# Fitting a nanobody to bacterial MsrB

An aspartate sits on a loop of bacterial peptide methionine sulfoxide reductase MsrB, offering a binder both a negative charge and a backbone to hydrogen-bond with. Our starting nanobody meets it with all three complementarity-determining regions (CDRs).

The target sequence: MATSSGGSSEGAAPQCPLPLSDEELKKRLTAEQYQVTREGGTERPFANAYWNNKQPGLYVDVITGEPLFVSTDKFDSRTGWPSFTKPIKPEMVEERTDTGHGMVRTEVRAKGSGSHLGHVFDDGPAPTGQRYCINSAALRFIPWEDLEQAGYGQYRSLFTDTPSAH

The starting nanobody: QVQLVESGGGMVQPGGSLRLSCAASGFPLSRHSMSWVRRAPGKGPEWVSVIRRYRGRKSYADSVEGRFTISRDNAKNTLYLQMNSLKPEDTALYYCARERFRGYEVSLDYWGQGTQVTVSS

Modelled complex:
């Protein structure tokens, strides 16, 4: 029997400690970031920060800085939200059955922060067959060229040495 | 042509068991997420269970978890619902259905005719 307040350490850095109080989160997050991560909201399609981001880099938890997704797993789903074939590691996310809105979907939450990230669907491309449809407001993007300076240098091995930003 | 045919319903006393089958044709079950949905008398449709395309992961409505088991046999192209510890409130017409994904939405694009389950003492 365990009560999780979110916030577990994954990977090297930088990572915040366990999530702060709800009051502190409201001060640190934008209203949209808070609505998405803490209240389960969904951003508008085609009007969010990363739906068409094609730059190589790392997508980290907006609250804790834990790495969640990487650009090499990102694909254009034509849905208007950033989409990934998998998380960097399966243990970084938690999947729950979501019966809201007259649908049965699979919600994806960050295991470390407890944040709502989005949903996963089984209509994705090979090899996983999965489409992780993620709200940009739950993520912070770190361009490949900034990884070492930002404390994520260990993740450079997830990319080629010649990043393809078109 | 896609077709789903349910069978295995019947009358059973409370505490009993039934196994429903859904024979699929026109598509391979292994490439789709598949659901069981039921409609009790005078009520709208209620989702019961899903088996996902991805790794065959299974989910259940709270009302049936621990009592029902969804499964499939890809060689026979057949979906199953093993129903144990049946209760009168499980009385319903049971349908199997194929899931369809669109953006953030999930819908059911093909349904069977349904098979009746009646639980009464």
């Amino acid at each position: 029997m365990a009560t999780s307040s979110g916030g577990s350490s994954e990977g090297a850095a930088p990572q915040c400690p366990l999530p702060l109080s709800d009051e502190e989160l409201k001060k640190r997050l934008t209203a949209e970031q808070y609505q998405v991560t803490r209240e389960g909201g969904t951003e508008r399609p085609f009007a969010n920060a990363y739906w068409n981001n094609k730059q190589p880099g790392l997508y980290v938890d907006v609250i804790t800085g834990e790495p969640l997704f990487v650009s090499t797993d990102k694909f254009d789903s034509r849905t208007g939200w950033p989409s990934f074939t998998k998380p960097i590691k399966p243990e970084m996310v938690e999947e729950r059955t979501d019966t809201g809105h007259g649908m049965v979907r699979t919600e994806v939450r960050a295991k470390g922060s407890g944040s709502h990230l989005g949903h996963v669907f089984d209509d994705g491309p090979a090899p996983t067959g999965q489409r992780y449809c993620i709200n940009s407001a739950a993520l912070r993007f770190i361009p490949w060229e900034d990884l070492e300076q930002a404390g994520y240098g260990q993740y450079r091995s997830l990319f080629t040495d010649t990043p393809s930003a078109h | 042509q896609v077709q789903l045919v349910e069978s295995g319903g019947g009358m059973v006393q409370p505490g009993g068991s039934l196994r429903l089958s859904c024979a699929a044709s026109g598509f391979p079950l292994s490439r789709h997420s598949m659901s069981w949905v039921r409609r009790a008398p005078g009520k709208g449709p209620e989702w019961v269970s899903v088996i996902r395309r991805y790794r065959g992961r299974k989910s259940y409505a709270d009302s049936v978890e621990g009592r029902f088991t969804i499964s499939r046999d890809n060689a026979k192209n057949t979906l199953y619902l093993q129903m144990n510890s049946l209760k009168p409130e499980d009385t319903a017409l049971y349908y199997c259905a194929r899931e369809r994904f669109r953006g953030y939405e999930v819908s059911l694009d093909y349904w069977g005719q349904g098979t009746q389950v009646t639980v009464s003492s």

That aspartate is the target's D122. The binder's CDR2 also reaches target E95 and T97, while CDR3 covers a patch that includes target W81, F121 and C133. Numbering runs sequentially along each chain, without an antibody scheme.

Each trial alters the best design so far, called the template. All structures and outcomes here are computed predictions, untested by experiment.

## 1. What does R53A do in CDR2?

Predicted affinity falls, so the template keeps arginine. Binder R53 rests against target D122 and hydrogen-bonds with it, using the backbones of both residues. Alanine would remove most of that side chain and its positive charge, although the variant's placement is too uncertain to show what is lost.

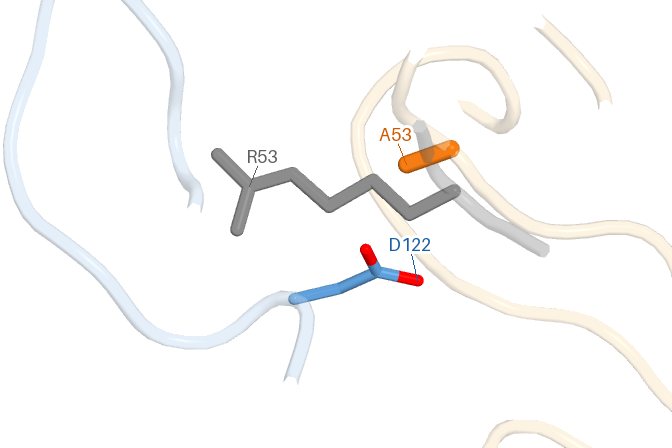
R53A beside target D122, with the old side chain in gray, the new one in orange and target residues in blue. Each close-up shows one of several predicted models, with close polar atoms joined by dashes; a bond that most other predictions lack is treated as absent in the text.

## 2. How does S59K affect the end of CDR2?

The design ranks far lower and is dropped. Binder S59 makes a hydrogen bond to T97 on a target strand. The lysine variant has no reliable pose, but a long, charged side chain plausibly fits poorly where a small hydroxyl already reaches its partner.

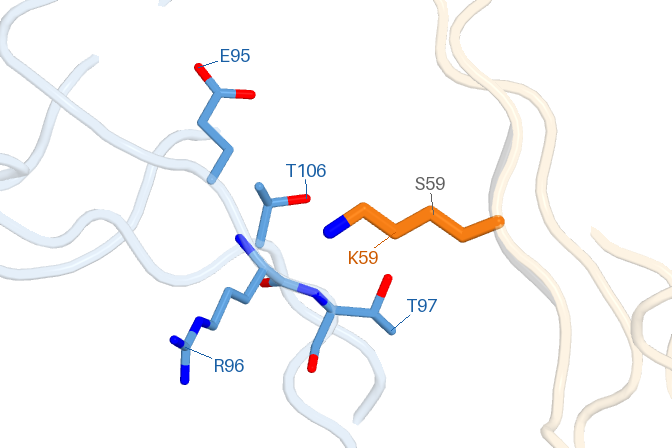
S59K laid onto the earlier design's pose, near target E95, R96, T97 and T106.

## 3. What happens with F101R in CDR3?

The modelled interface deteriorates sharply, and phenylalanine stays. Its ring lies against target F121, D122 and D123. Arginine might seem a natural partner for those aspartates, yet the variant cannot be placed with confidence. This spot may need aromatic packing more than an opposite charge.

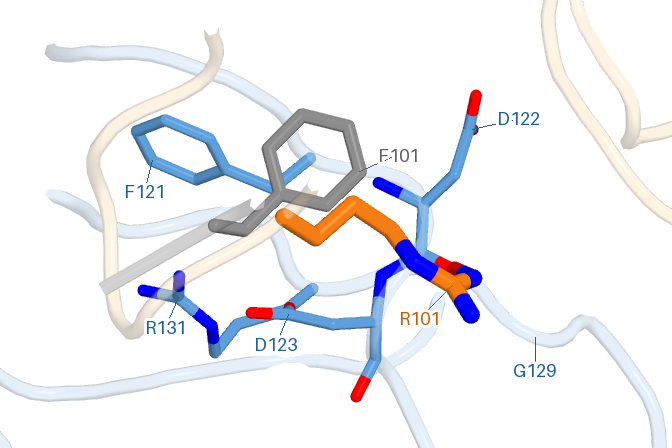
F101R near target F121, D122, D123 and R131.

## 4. How do E105T and L108Y fare together?

This CDR3 pair ranks higher and becomes the template. Binder T105 touches target M103, as the glutamate did, while position 108 has no lasting target contact with either side chain. Neutral threonine may be a better neighbour for methionine, but neither replacement can be credited alone.

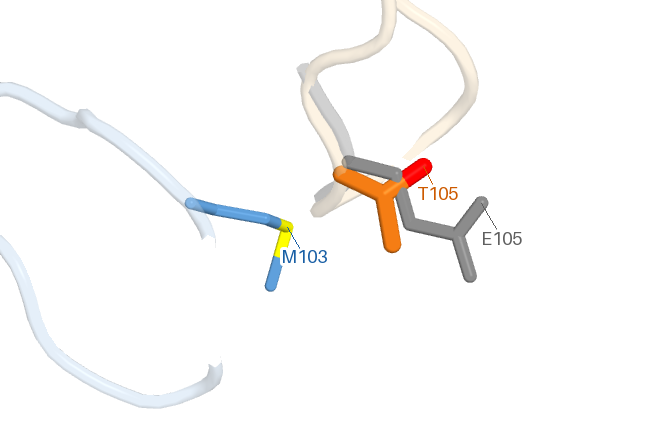
E105T beside target M103.

## 5. What comes of combining Y54N, R57K and V106I?

Predicted affinity falls steeply, and none is kept. In the template's CDR2, Y54 leans on target Q130 and hydrogen-bonds through its backbone to target D122, while R57 forms a salt bridge with target E95. In CDR3, V106 touches target F121. With no dependable structure for the variant, the loss cannot be traced to one replacement.

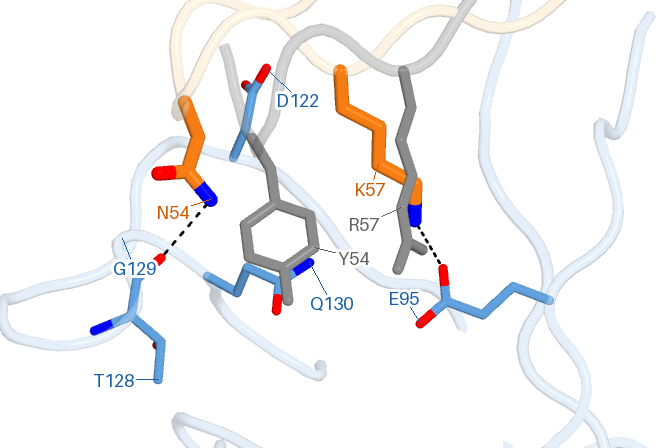
Y54N and R57K near target E95, D122 and Q130.

## 6. What does Y104M change in CDR3?

The modelled interface improves, and methionine joins the template. The tyrosine nestles among target T42, W81, H119, F121 and C133, with a hydrogen bond to H119. Methionine gives up H119 but retains the other packing and the backbone hydrogen bond to target R105. Its flexible, nonpolar chain may settle more comfortably here, which would suit an enzyme that acts on oxidized methionine.

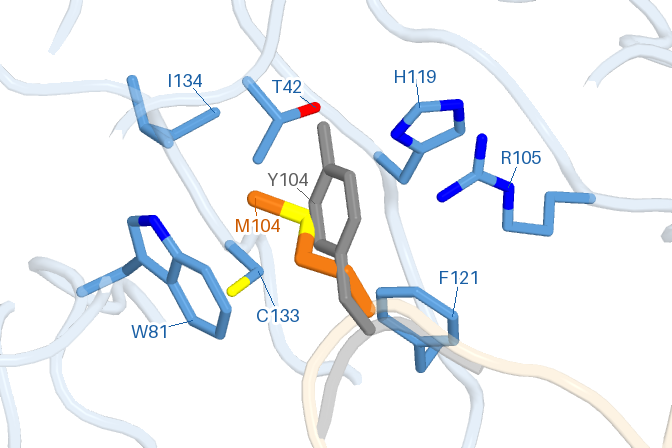
Y104M among target T42, W81, H119, F121 and C133.

## 7. How does F101Y compare with the template?

It ranks about the same, so the template is unchanged. Tyrosine covers target F121, D122 and D123 just as phenylalanine does, though the binder's framework W47 loses its contact with target T99. Set beside the arginine trial, this suggests that the ring matters and the hydroxyl adds little.

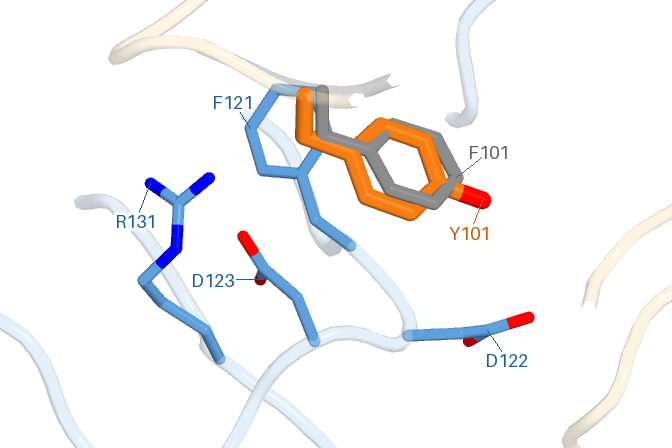
F101Y near target F121, D122, D123 and R131.

## 8. What follows from R53Y, R57K and V106I?

The combination ranks far lower and is discarded. It alters binder residues that meet target D122 (R53), target E95 (R57) and target R105 and F121 (V106), and no trustworthy pose emerges. R57K and V106I also appear in trial 5, which casts suspicion on them, but neither is tested alone.

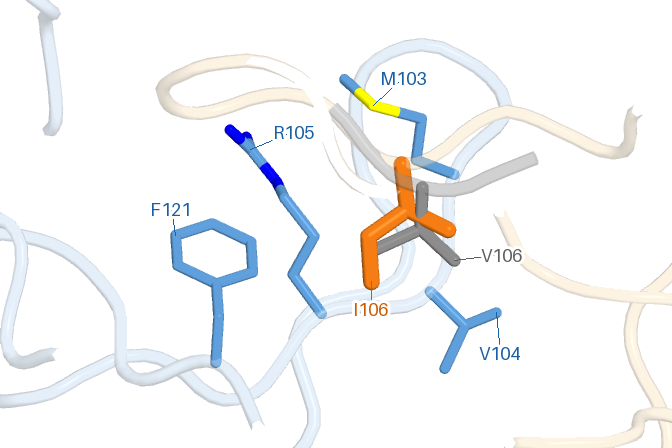
V106I near target M103, V104, R105 and F121.

## 9. What is the effect of V106D in CDR3?

Predicted affinity falls a long way, leaving valine in place. Binder V106 sits against target R105 and F121. Aspartate could in principle pair with that arginine, but shedding water from a charged group beside a phenyl ring is costly. This explanation is tentative, since the variant's binding geometry is unresolved.

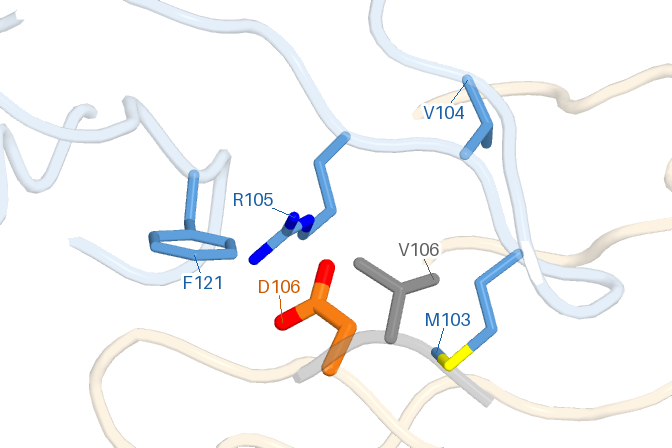
V106D near target M103, V104, R105 and F121.

## 10. Where do R31D, Y54H and V106T take the design?

Predicted affinity rises, and all three enter the template. Position 31 in CDR1 makes no steady contact before or after. Binder H54 preserves the tyrosine's packing on target Q130 and its backbone hydrogen bond to target D122. Binder T106 only grazes target M103, V104 and R105, where valine pressed against target R105 and F121. These contacts do not explain the gain.

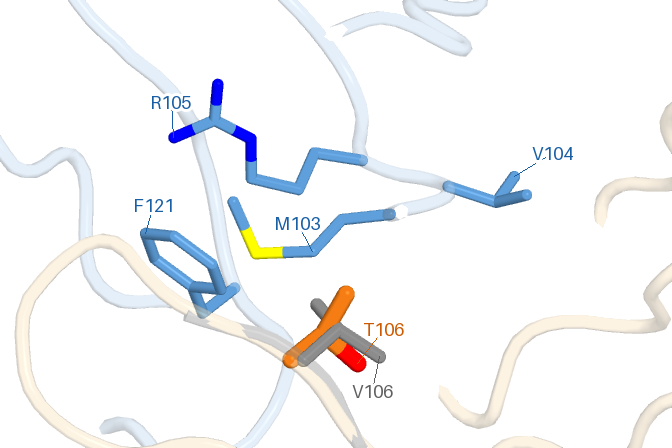
V106T near target M103, V104, R105 and F121.

## 11. How does pairing R53F with G103T turn out?

The modelled interface deteriorates badly, and both are rejected. Binder R53 hydrogen-bonds with target D122, and the backbone of G103 in CDR3 does so with target R131. Losing a charge and stiffening a glycine position could both hurt, but the variant gives no clear pose to inspect.

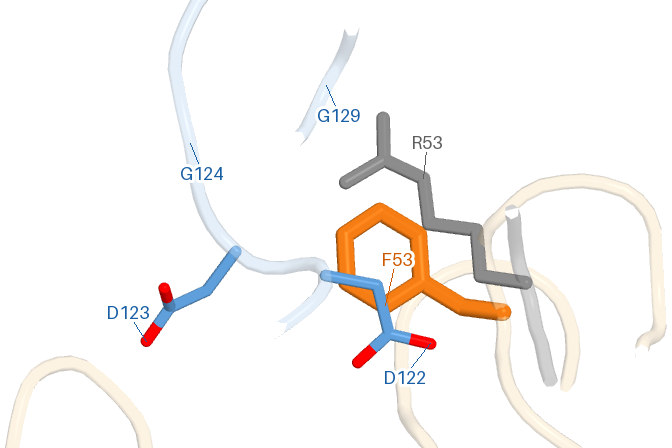
R53F near target D122, D123, G124 and G129.

## 12. What do H54N, T106V and Y108F do together?

They rank far lower, so the template stands. Binder N54 still touches target Q130 but loses the backbone hydrogen bond to target D122. Valine regains its packing on target R105 and F121, and binder position 108 still lacks a steady partner. The missing bond is a plausible cause, though the replacements are not separated.

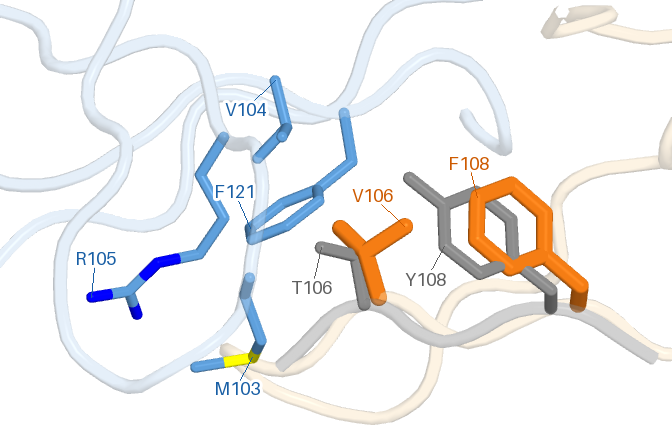
T106V and Y108F, with target M103, V104, R105 and F121.

## 13. How does CDR3 respond to G103Y?

Predicted affinity falls sharply, and glycine is retained. Tyrosine keeps the backbone hydrogen bond to target R131 and even adds packing against target T79, so the contacts do not account for the loss. The loop may need a backbone shape that glycine adopts more easily.

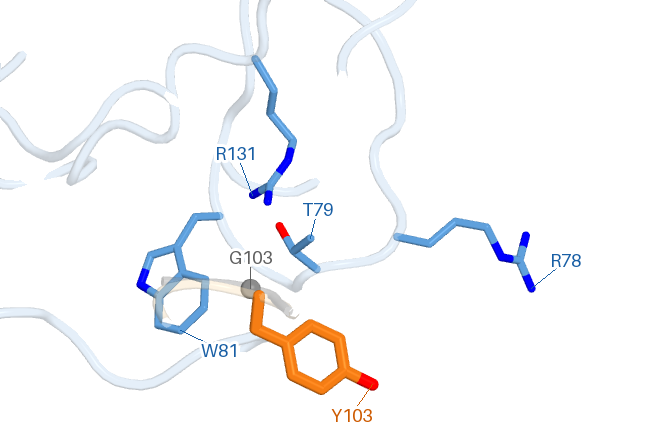
G103Y near target R78, T79, W81 and R131.

## 14. What does R52H mean for CDR2?

The variant ranks lower and is set aside. Binder R52 forms salt bridges with target E95 and D122 and touches target T106, whereas the shorter, mostly neutral histidine only hydrogen-bonds to D122. The effect spreads: binder H54 trades its bond to D122 for one to the backbone of target T128, and binder S59 loses its bond to target T97. Arginine's reach and charge probably hold this region in register.

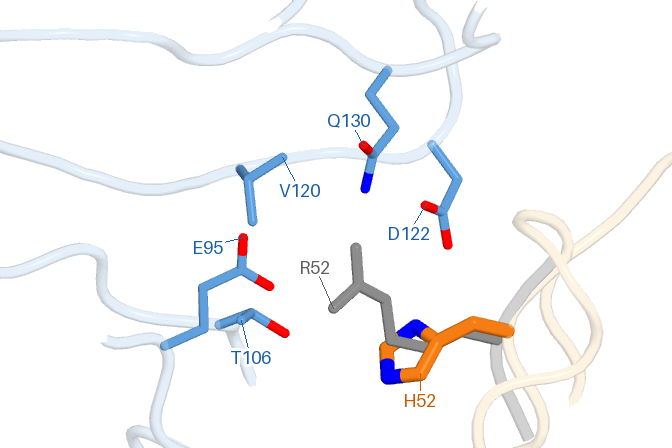
R52H near target E95, T106, D122 and Q130.

## 15. What happens with E99H at the start of CDR3?

The design ranks higher and becomes the template. Binder E99 has no stable target contact, and histidine merely brushes target V104. So faint a contact explains little, but removing a negative charge may help against a site bearing several acidic residues.

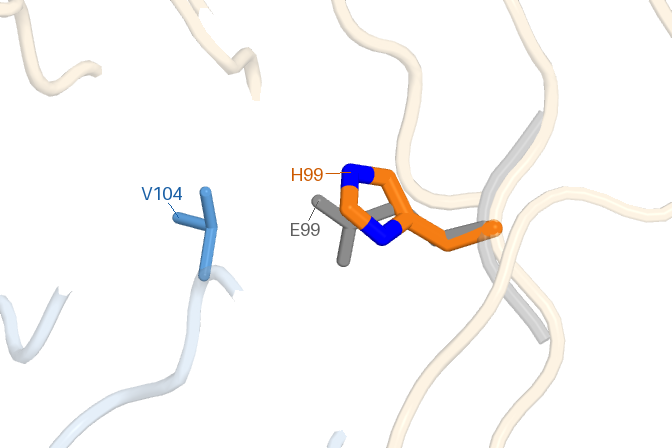
E99H beside target V104.

## 16. How does G103T fare on its own?

The modelled interface deteriorates severely, so glycine stays. Binder G103 hydrogen-bonds through its backbone to target R131, while the threonine variant finds no convincing arrangement. Together with the tyrosine trial, this points to a need for glycine's flexibility or small size. G103T could also be enough to explain trial 11.

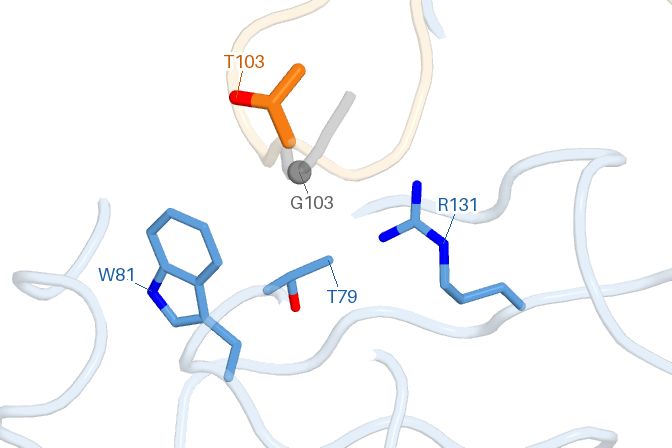
G103T near target T79, W81 and R131.

## The resulting nanobody

The best design comes from trial 15 and carries R31D, Y54H, E99H, Y104M, E105T, V106T and L108Y. It ranks far higher than the start, and its interface is predicted with confidence.

Its sequence: QVQLVESGGGMVQPGGSLRLSCAASGFPLSDHSMSWVRRAPGKGPEWVSVIRRHRGRKSYADSVEGRFTISRDNAKNTLYLQMNSLKPEDTALYYCARHRFRGMTTSYDYWGQGTQVTVSS

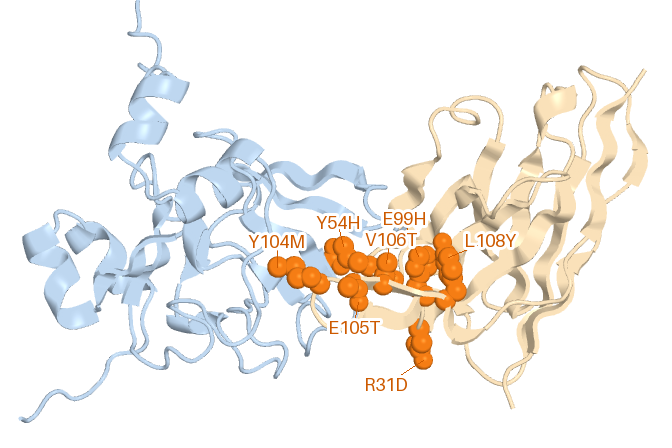
The final complex, with the target in pale blue, the binder in pale orange and side chains that differ from the start as orange spheres.

## What MsrB wants from a binder

The predictions favor a positively charged CDR2 facing target E95 and D122. Binder R52 and R57 supply the salt bridges, while S33, R53 and the backbone of H54 hydrogen-bond to D122. A ring at binder position 54 suits target Q130, and a small serine at binder position 59 suits target T97. Framework W47 adds packing against target T99 and V104.

In CDR3, they favor an aromatic ring at 101 against target F121, glycine at 103 beside target R131, and methionine at 104 among target T42, W81 and C133. Histidine is preferred to glutamate at binder position 99. Threonines at binder positions 105 and 106 lie against target M103, though both arrive in combined trials.

The replacements to avoid, by these predictions, are those that shorten the binder's R52 or R53, put lysine at 59, arginine at 101 or aspartate at 106, or add bulk at 103.